A helical binder lying across a protein surface has to cover hydrophobic side chains without stranding the polar groups among them. The site considered here, on a bacterial SAM-dependent methyltransferase, posed that problem with a mixture of nonpolar patches, charged side chains and glycine-containing loops. Everything said here about structures, contacts and binding comes from computational prediction rather than measurement.

Target sequence: MVELAEIEPEHRALEPSAGTGNLLKAIGPSPDKVAVEINPGLVELLARAGFSGLHIHQGDFLECNGEIGAFDRIVMNPPFSKGVDIKHIRHALDHLRPGGVLVALCANGSRQRNALQPLADLWEDLPPGSFKEAGTGVNVALLVIRH

Starting binder, a minibinder of 66 residues: SMSIEELKYRIANTFQKIQLFERFFERAQKNGNKEAAEFYAEEIQFYAKRFFRLIFRLLAKLEEQQ

Predicted starting complex, target first:
Amino acid sequence: MVELAEIEPEHRALEPSAGTGNLLKAIGPSPDKVAVEINPGLVELLARAGFSGLHIHQGDFLECNGEIGAFDRIVMNPPFSKGVDIKHIRHALDHLRPGGVLVALCANGSRQRNALQPLADLWEDLPPGSFKEAGTGVNVALLVIRH
Amino acid sequence: SMSIEELKYRIANTFQKIQLFERFFERAQKNGNKEAAEFYAEEIQFYAKRFFRLIFRLLAKLEEQQ
């Protein structure tokens, strides 16, 4: 029942992040986590956060071609501009073990729906936020892909 | 327990707060304001934890209704 919502101790988890840095803390006490982050300031932030079992790979996730291994769980909030979210999600799928699960956010535009929605076992439109001081709201979708 | 609709609204609002603090963090870094950058980094961490726990609650609830 909670298999999609919870990472088990034997699971290897990846966060290919471009700025949020904190997805892995929210997914629970997995002892084997990898974060990929290109921004050295955010790498420093991740290192100081004290995540148990975290390996930080500094680099561009799109340039990782197997050196980080494969994963049972991937959780991601990729950059959204210019279809970068599509590229990141597709690249992450190449790192997903058989029986693995990817949970991602993406922009909820026609390009994303055409490219990603056919792959998704779950697609949920998120409402725009009501906190207007945050700036322009982006239409966001939550998706789940099972391998 | 929260409804699916309530969870979605909380997720969206938490996402907006993360986006705001990420912009403030980037600005503080560019300006060399280390104290402000540290503050915004802590806020990002707090709201990111809440955000993804809400997402996992939503996923669990959607699975229950299948």

The binder's first helix ran along the target loop spanning Leu126 to Ala134, while its second helix met target residues including Leu23, Val75 and Leu142. Each variant was compared with the baseline, the best design up to that point, which was initially the starting binder.

Gln16Glu left predicted affinity essentially unchanged. Gln16, in the first helix, had hydrogen-bonded to the backbone of target Ser130 and Phe131. Glutamate kept those bonds and added one to Gly129, but lost the packing against Ala134. The loop apparently accommodated either amide or carboxylate, and the baseline was retained.

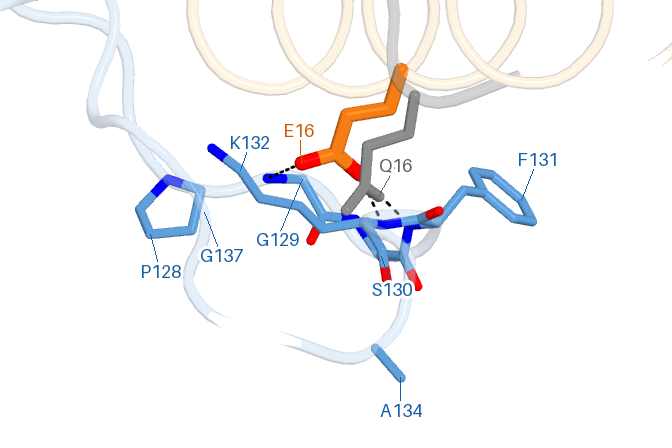
Gln16Glu beside target Gly129, Ser130 and Phe131, with the old side chain in gray, the new one in orange and target residues in blue. Throughout, dashed lines are the polar contacts of just the one model drawn; the discussion ignores those that don't recur across predictions.

Glu64Ser was computed to be neutral and was not adopted. Near the end of the second helix, neither side chain made steady contact with the target, which probably explains the indifference.

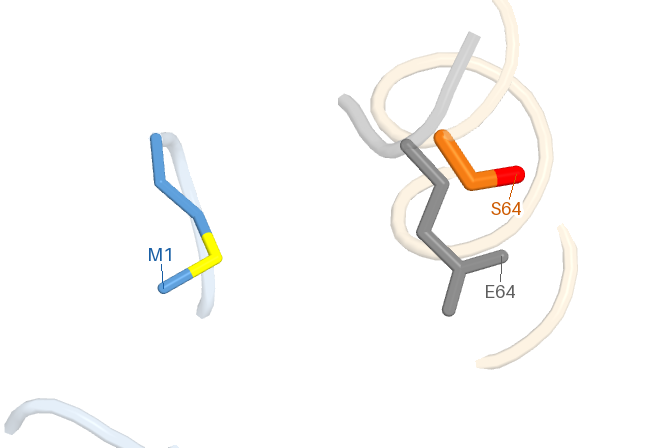
Glu64Ser with target Met1.

Phe15His increased predicted affinity. In the first helix, phenylalanine had packed against target Phe80, Leu105 and Val140. Histidine kept the Phe80 contact, gave up the others and hydrogen-bonded to target Asn77. An imidazole offers both a flat packing face and polar nitrogens, which plausibly suited a spot where an aromatic ring and an amide lie together. This variant became the baseline.

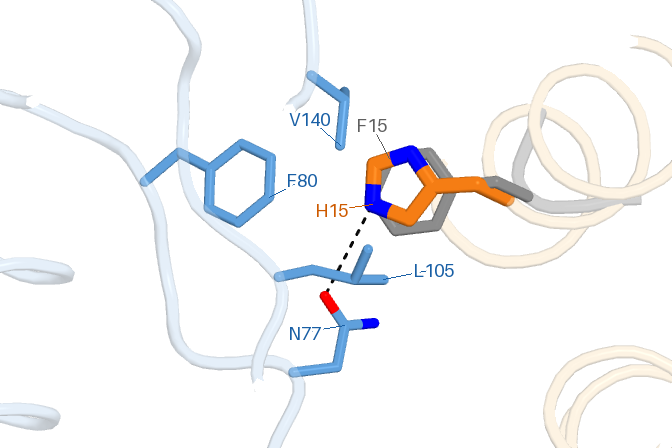
Phe15His among target Asn77, Phe80, Leu105 and Val140.

Ala48Leu ranked worse and was discarded. The alanine, in the second helix, had only grazed target Leu23, whereas leucine packed against Asn22. Pressing a bulky hydrocarbon against a polar loop may have cost more than the contact returned.

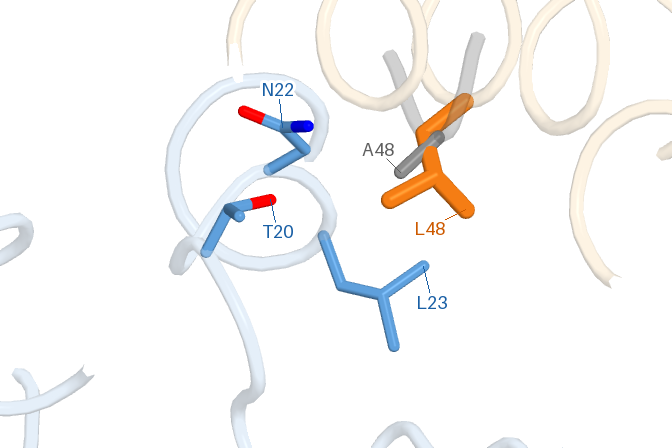
Ala48Leu near target Thr20, Asn22 and Leu23.

Leu59Met was computed to be unfavorable. Leu59, in the second helix, had rested on the target's strand residues Val103, Leu142 and Val144. Methionine reached Leu4 and Ala5 but left Leu142, and binder Phe52 lost its contact with target Leu23. Branched leucine, which was retained, probably fitted this patch better than the flexible methionine chain.

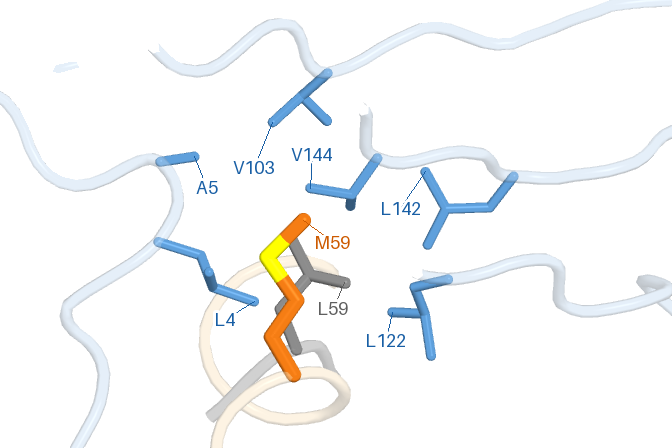
Leu59Met with target Leu4, Ala5, Val103, Leu142 and Val144.

Asn13Val was predicted to be tolerated, without advantage. The first-helix asparagine had hydrogen-bonded to target Ser130, which valine merely brushed. Those bonds evidently contributed little net stability, perhaps because water could satisfy the same groups. Asn13 stayed in the baseline.

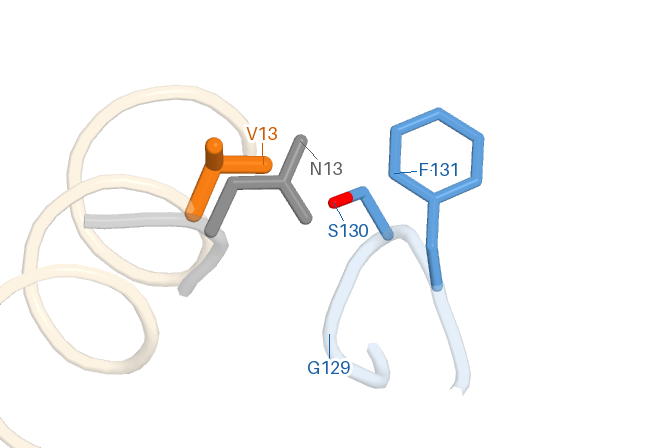
Asn13Val beside target Gly129, Ser130 and Phe131.

Lys8Glu and His15Leu, made together in the first helix, sharply decreased predicted affinity. Binder Lys8 had formed a salt bridge with target Glu124, and glutamate put a like charge there instead. Leu15 packed on target Leu105 and Val140, but lost the Phe80 contact and could not hydrogen-bond to Asn77. Either change could have been costly, and the rejected variant did not separate them.

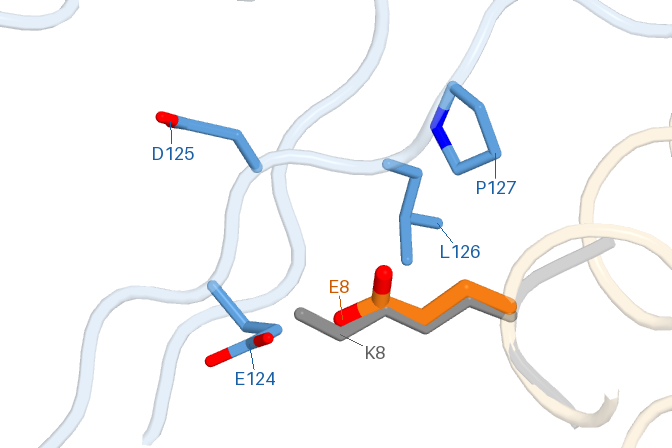
Lys8Glu with target Glu124, Leu126 and Pro127.

Gln16Leu combined with Lys49Asp was predicted to be advantageous. Leu16 gave up the glutamine's backbone hydrogen bonds and lay against target Gly129, Ser130 and Gly137, where glycines leave a surface that a nonpolar side chain can approach closely. In the second helix, Lys49 had packed on target Ala26, while aspartate made only glancing contact with Lys25. Improved packing or charge complementarity might have been responsible, so neither change could be credited alone. Both entered the baseline.

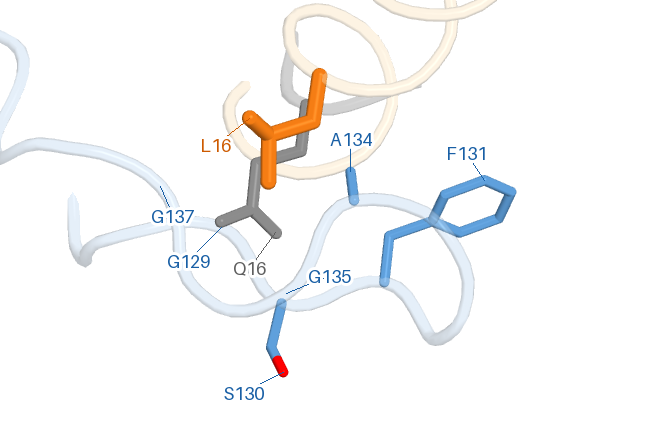
Gln16Leu against target Gly129, Ser130, Phe131 and Gly137.

Gln45Leu with Glu63Lys ranked worse. Both replaced second-helix residues that had only skimmed the target. Binder Leu45 packed on target Leu23 and Lys63 formed a salt bridge with target Glu6, while binder Ala48 lost its contact with target Gly21. The new contacts did not explain the decline, and neither change was kept.

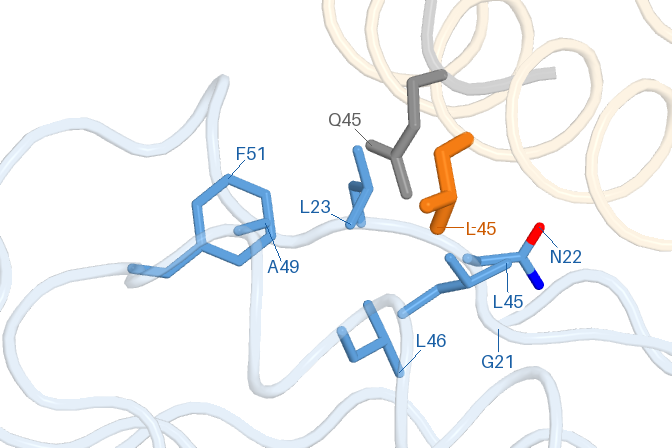
Gln45Leu near target Gly21, Asn22, Leu23 and Leu45.

Arg53Glu lowered predicted affinity and was rejected. Neither residue at this second-helix position touched the target steadily, so direct contacts offered no explanation. The charge reversal may have acted indirectly, since binder Ala48 moved from target Gly21 to Asn22 and binder Phe52 lost target Ile27.

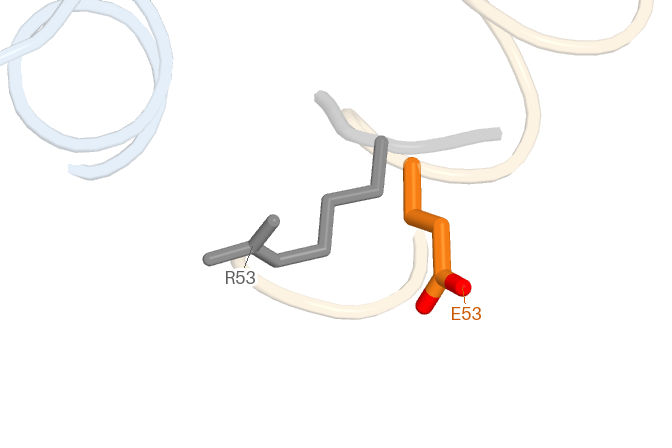
Arg53Glu, with no target residue close enough to be drawn.

Gln29Lys was computed to be unfavorable. The glutamine, in the first helix, had been in marginal contact with target Asn39, and lysine formed a salt bridge with Glu44. Meanwhile binder Phe51 lost target Asn77, and binder Phe52 lost target Ile27 and Val75. A peripheral ion pair seemed a poor exchange for this central packing, and Gln29 remained.

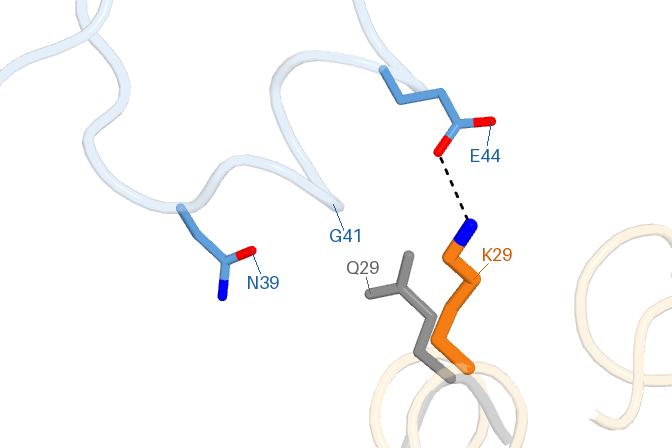
Gln29Lys with target Asn39, Gly41 and Glu44.

Lys8Phe was predicted to be severely damaging and was dropped. Lysine had laid its chain along target Leu126 and Pro127 and paired its charge with Glu124. With phenylalanine, the binder could not be placed reliably, so no new contacts could be described. As this change was made alone, it supported the inference that the site needed lysine's flexibility, its charge or both.

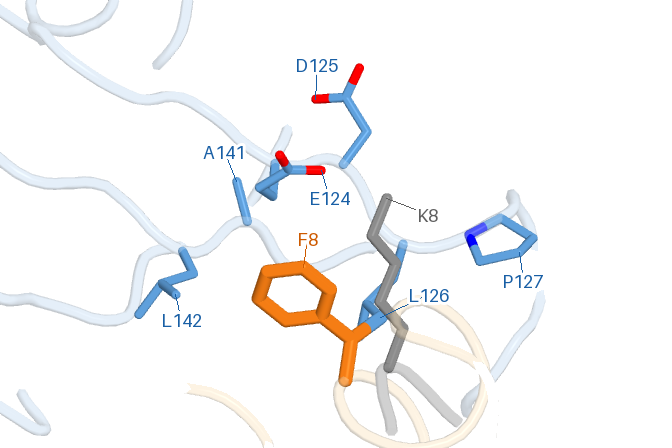
Lys8Phe near target Glu124, Leu126 and Pro127.

Ala48Leu, made on the baseline that now carried Leu16 and Asp49, ranked far worse. Alanine had sat against target Gly21, but leucine only grazed Thr20 and Asn22, and binder Phe52 lost target Ile27. Together with the earlier result, this suggested that the helix approached the loop too closely for a large side chain. Alanine was retained.

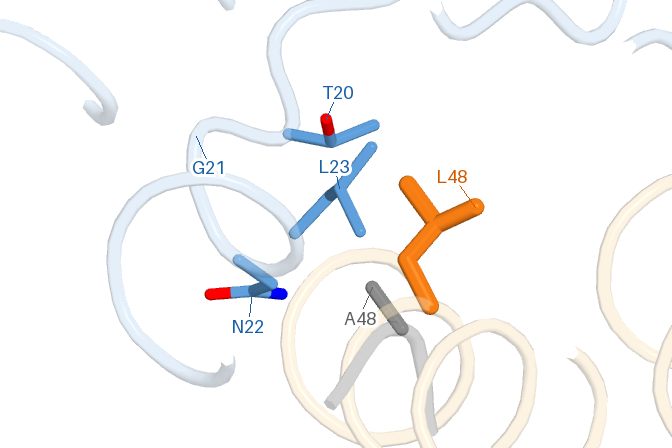
Ala48Leu beside target Thr20, Gly21 and Asn22.

Leu20Pro with Phe56Met caused a large decrease in predicted affinity. Pro20 still touched target Phe131, as leucine had, but neighboring binder Leu16 lost target Gly129. Proline lacks a backbone NH and may have distorted the first helix. In the second helix, Met56 exchanged the phenylalanine's contact with target Val75 for Leu4 and Ala5. The loss could not be apportioned, and both changes were discarded.

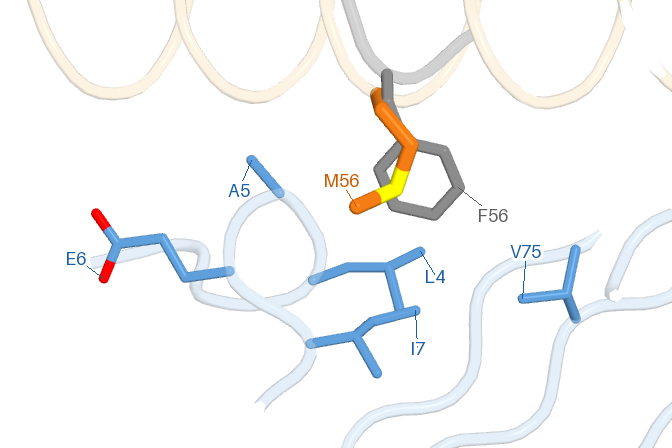
Phe56Met with target Leu4, Ala5 and Val75.

Glu63Ala made no appreciable difference to the ranking. Near the end of the second helix, glutamate had brushed target Met1 and Val2, and alanine made no lasting contact. The carboxylate thus appeared dispensable, although the baseline kept it.

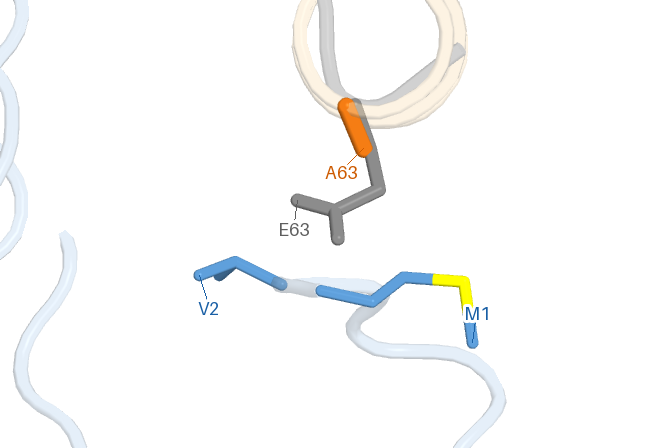
Glu63Ala near target Met1 and Val2.

Phe51Leu was computed to be favorable. The second-helix phenylalanine had packed against target Asn77 and Leu105, whereas leucine contacted Leu23 and Leu105, giving it wholly nonpolar partners. Binder Ile11 also gained target Leu126, and binder Ile55 gained target Leu105. The smaller side chain may have let both helices settle more closely, and the variant became the baseline.

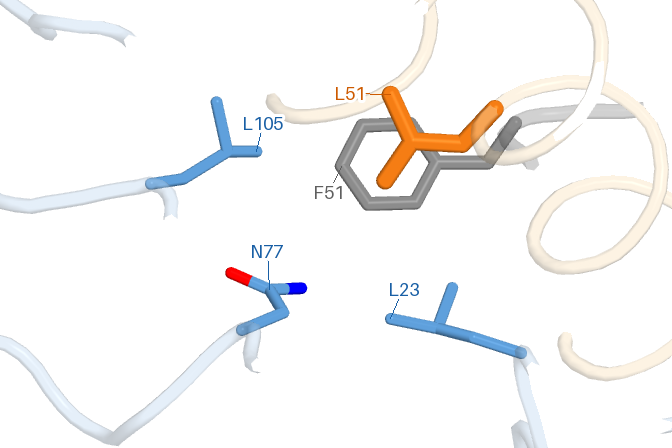
Phe51Leu among target Leu23, Asn77 and Leu105.

Gln45Leu, now made alone, left predicted affinity about the same. In this baseline, binder Gln45 packed on target Gly21 and hydrogen-bonded to the Asn22 backbone. Leucine instead touched the target's own Leu45, while binder Ile44 and Ala48 lost target Thr20 and Gly21, respectively. Gains and losses apparently balanced, and glutamine stayed. This hinted that Glu63Lys had driven the earlier paired decline, although the baseline had since changed.

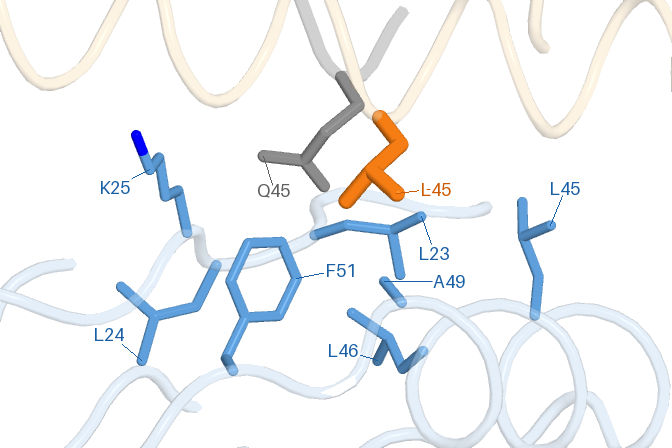
Gln45Leu with target Leu23, Leu45 and Leu46.

Arg23Ala together with Gln45Leu was predicted to be tolerated, with no gain. Binder position 23, in the first helix, had no steady partner before or after. Leucine again gave up the glutamine's hydrogen bond, this time packing on target Asn22, Leu45 and Leu46. Polar and nonpolar contacts seemed interchangeable here, and the baseline stood.

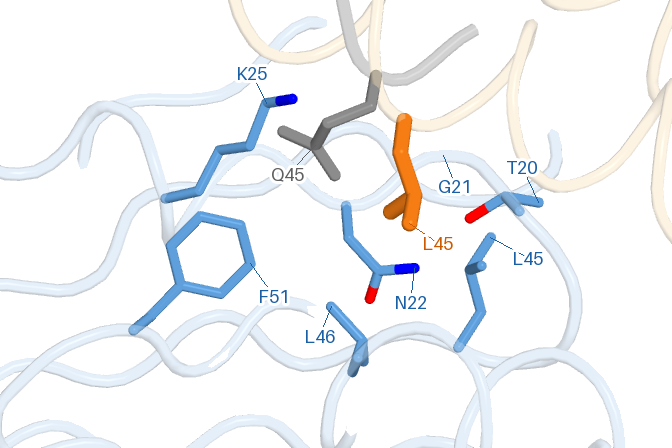
Gln45Leu with target Asn22, Leu45 and Leu46.

Arg53Glu, made on the baseline containing Leu51, decreased predicted affinity and was not kept. Here arginine had packed on target Ala26, and glutamate lost that contact. Binder Ile44, Ala48 and Phe52 also lost target Thr20, Gly21 and Ile7, respectively. Because this change had been unfavorable even when arginine had no steady partner, an effect on electrostatics or on the seating of the helix was likelier than the loss of Ala26 alone.

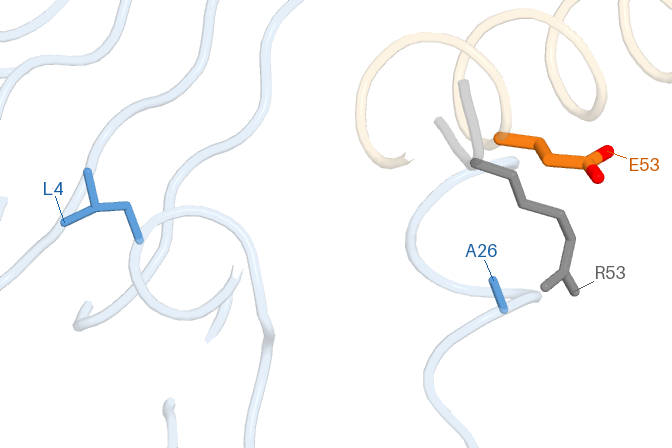
Arg53Glu with target Leu4 and Ala26.

The best design overall carried Phe15His, Gln16Leu, Lys49Asp and Phe51Leu. It ranked far better than the starting binder, and its interface was predicted with confidence.

Final binder: SMSIEELKYRIANTHLKIQLFERFFERAQKNGNKEAAEFYAEEIQFYADRLFRLIFRLLAKLEEQQ

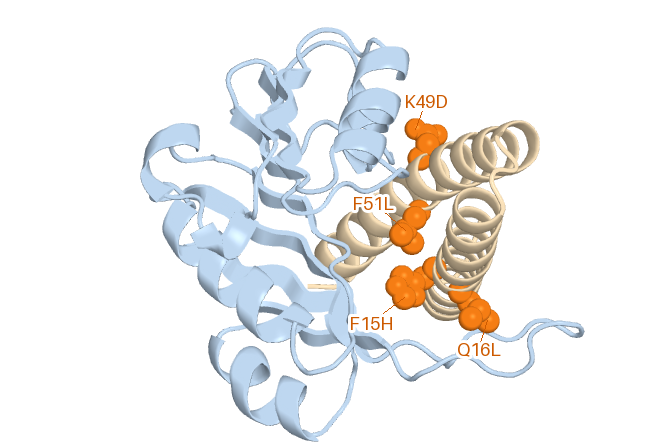
The whole final complex, with the target in pale blue, the binder in pale orange and side chains that differ from the start as orange spheres.

On the binder's first helix, the predictions favored a flexible, positively charged lysine at position 8, facing target Glu124, and histidine at 15, able to pack on target Phe80 while hydrogen-bonding to Asn77. Leucine at 16 covered the target loop around Gly129, though its computed benefit was seen only together with Asp49. On the second helix, they favored a small residue at 48 against target Gly21, leucine at 51 between target Leu23 and Leu105, and leucine at 59 on the hydrophobic strands. Binder Phe52 was never varied, but it lost nonpolar contacts in several lower-ranked variants. Binder positions 13, 23, 45 and 64 accepted the substitutions tried in at least one background, and 63 accepted alanine.

The predictions argued against an aromatic residue at binder position 8, bulk at 48, methionine at 59 and glutamate at 53. Glutamate at 8 and proline at 20 were also suspect, though each was tested only in a pair. Added salt bridges at the edge, from binder position 29 or 63, brought no predicted gain, and the better designs appeared to be those that kept both helices closely seated on the target.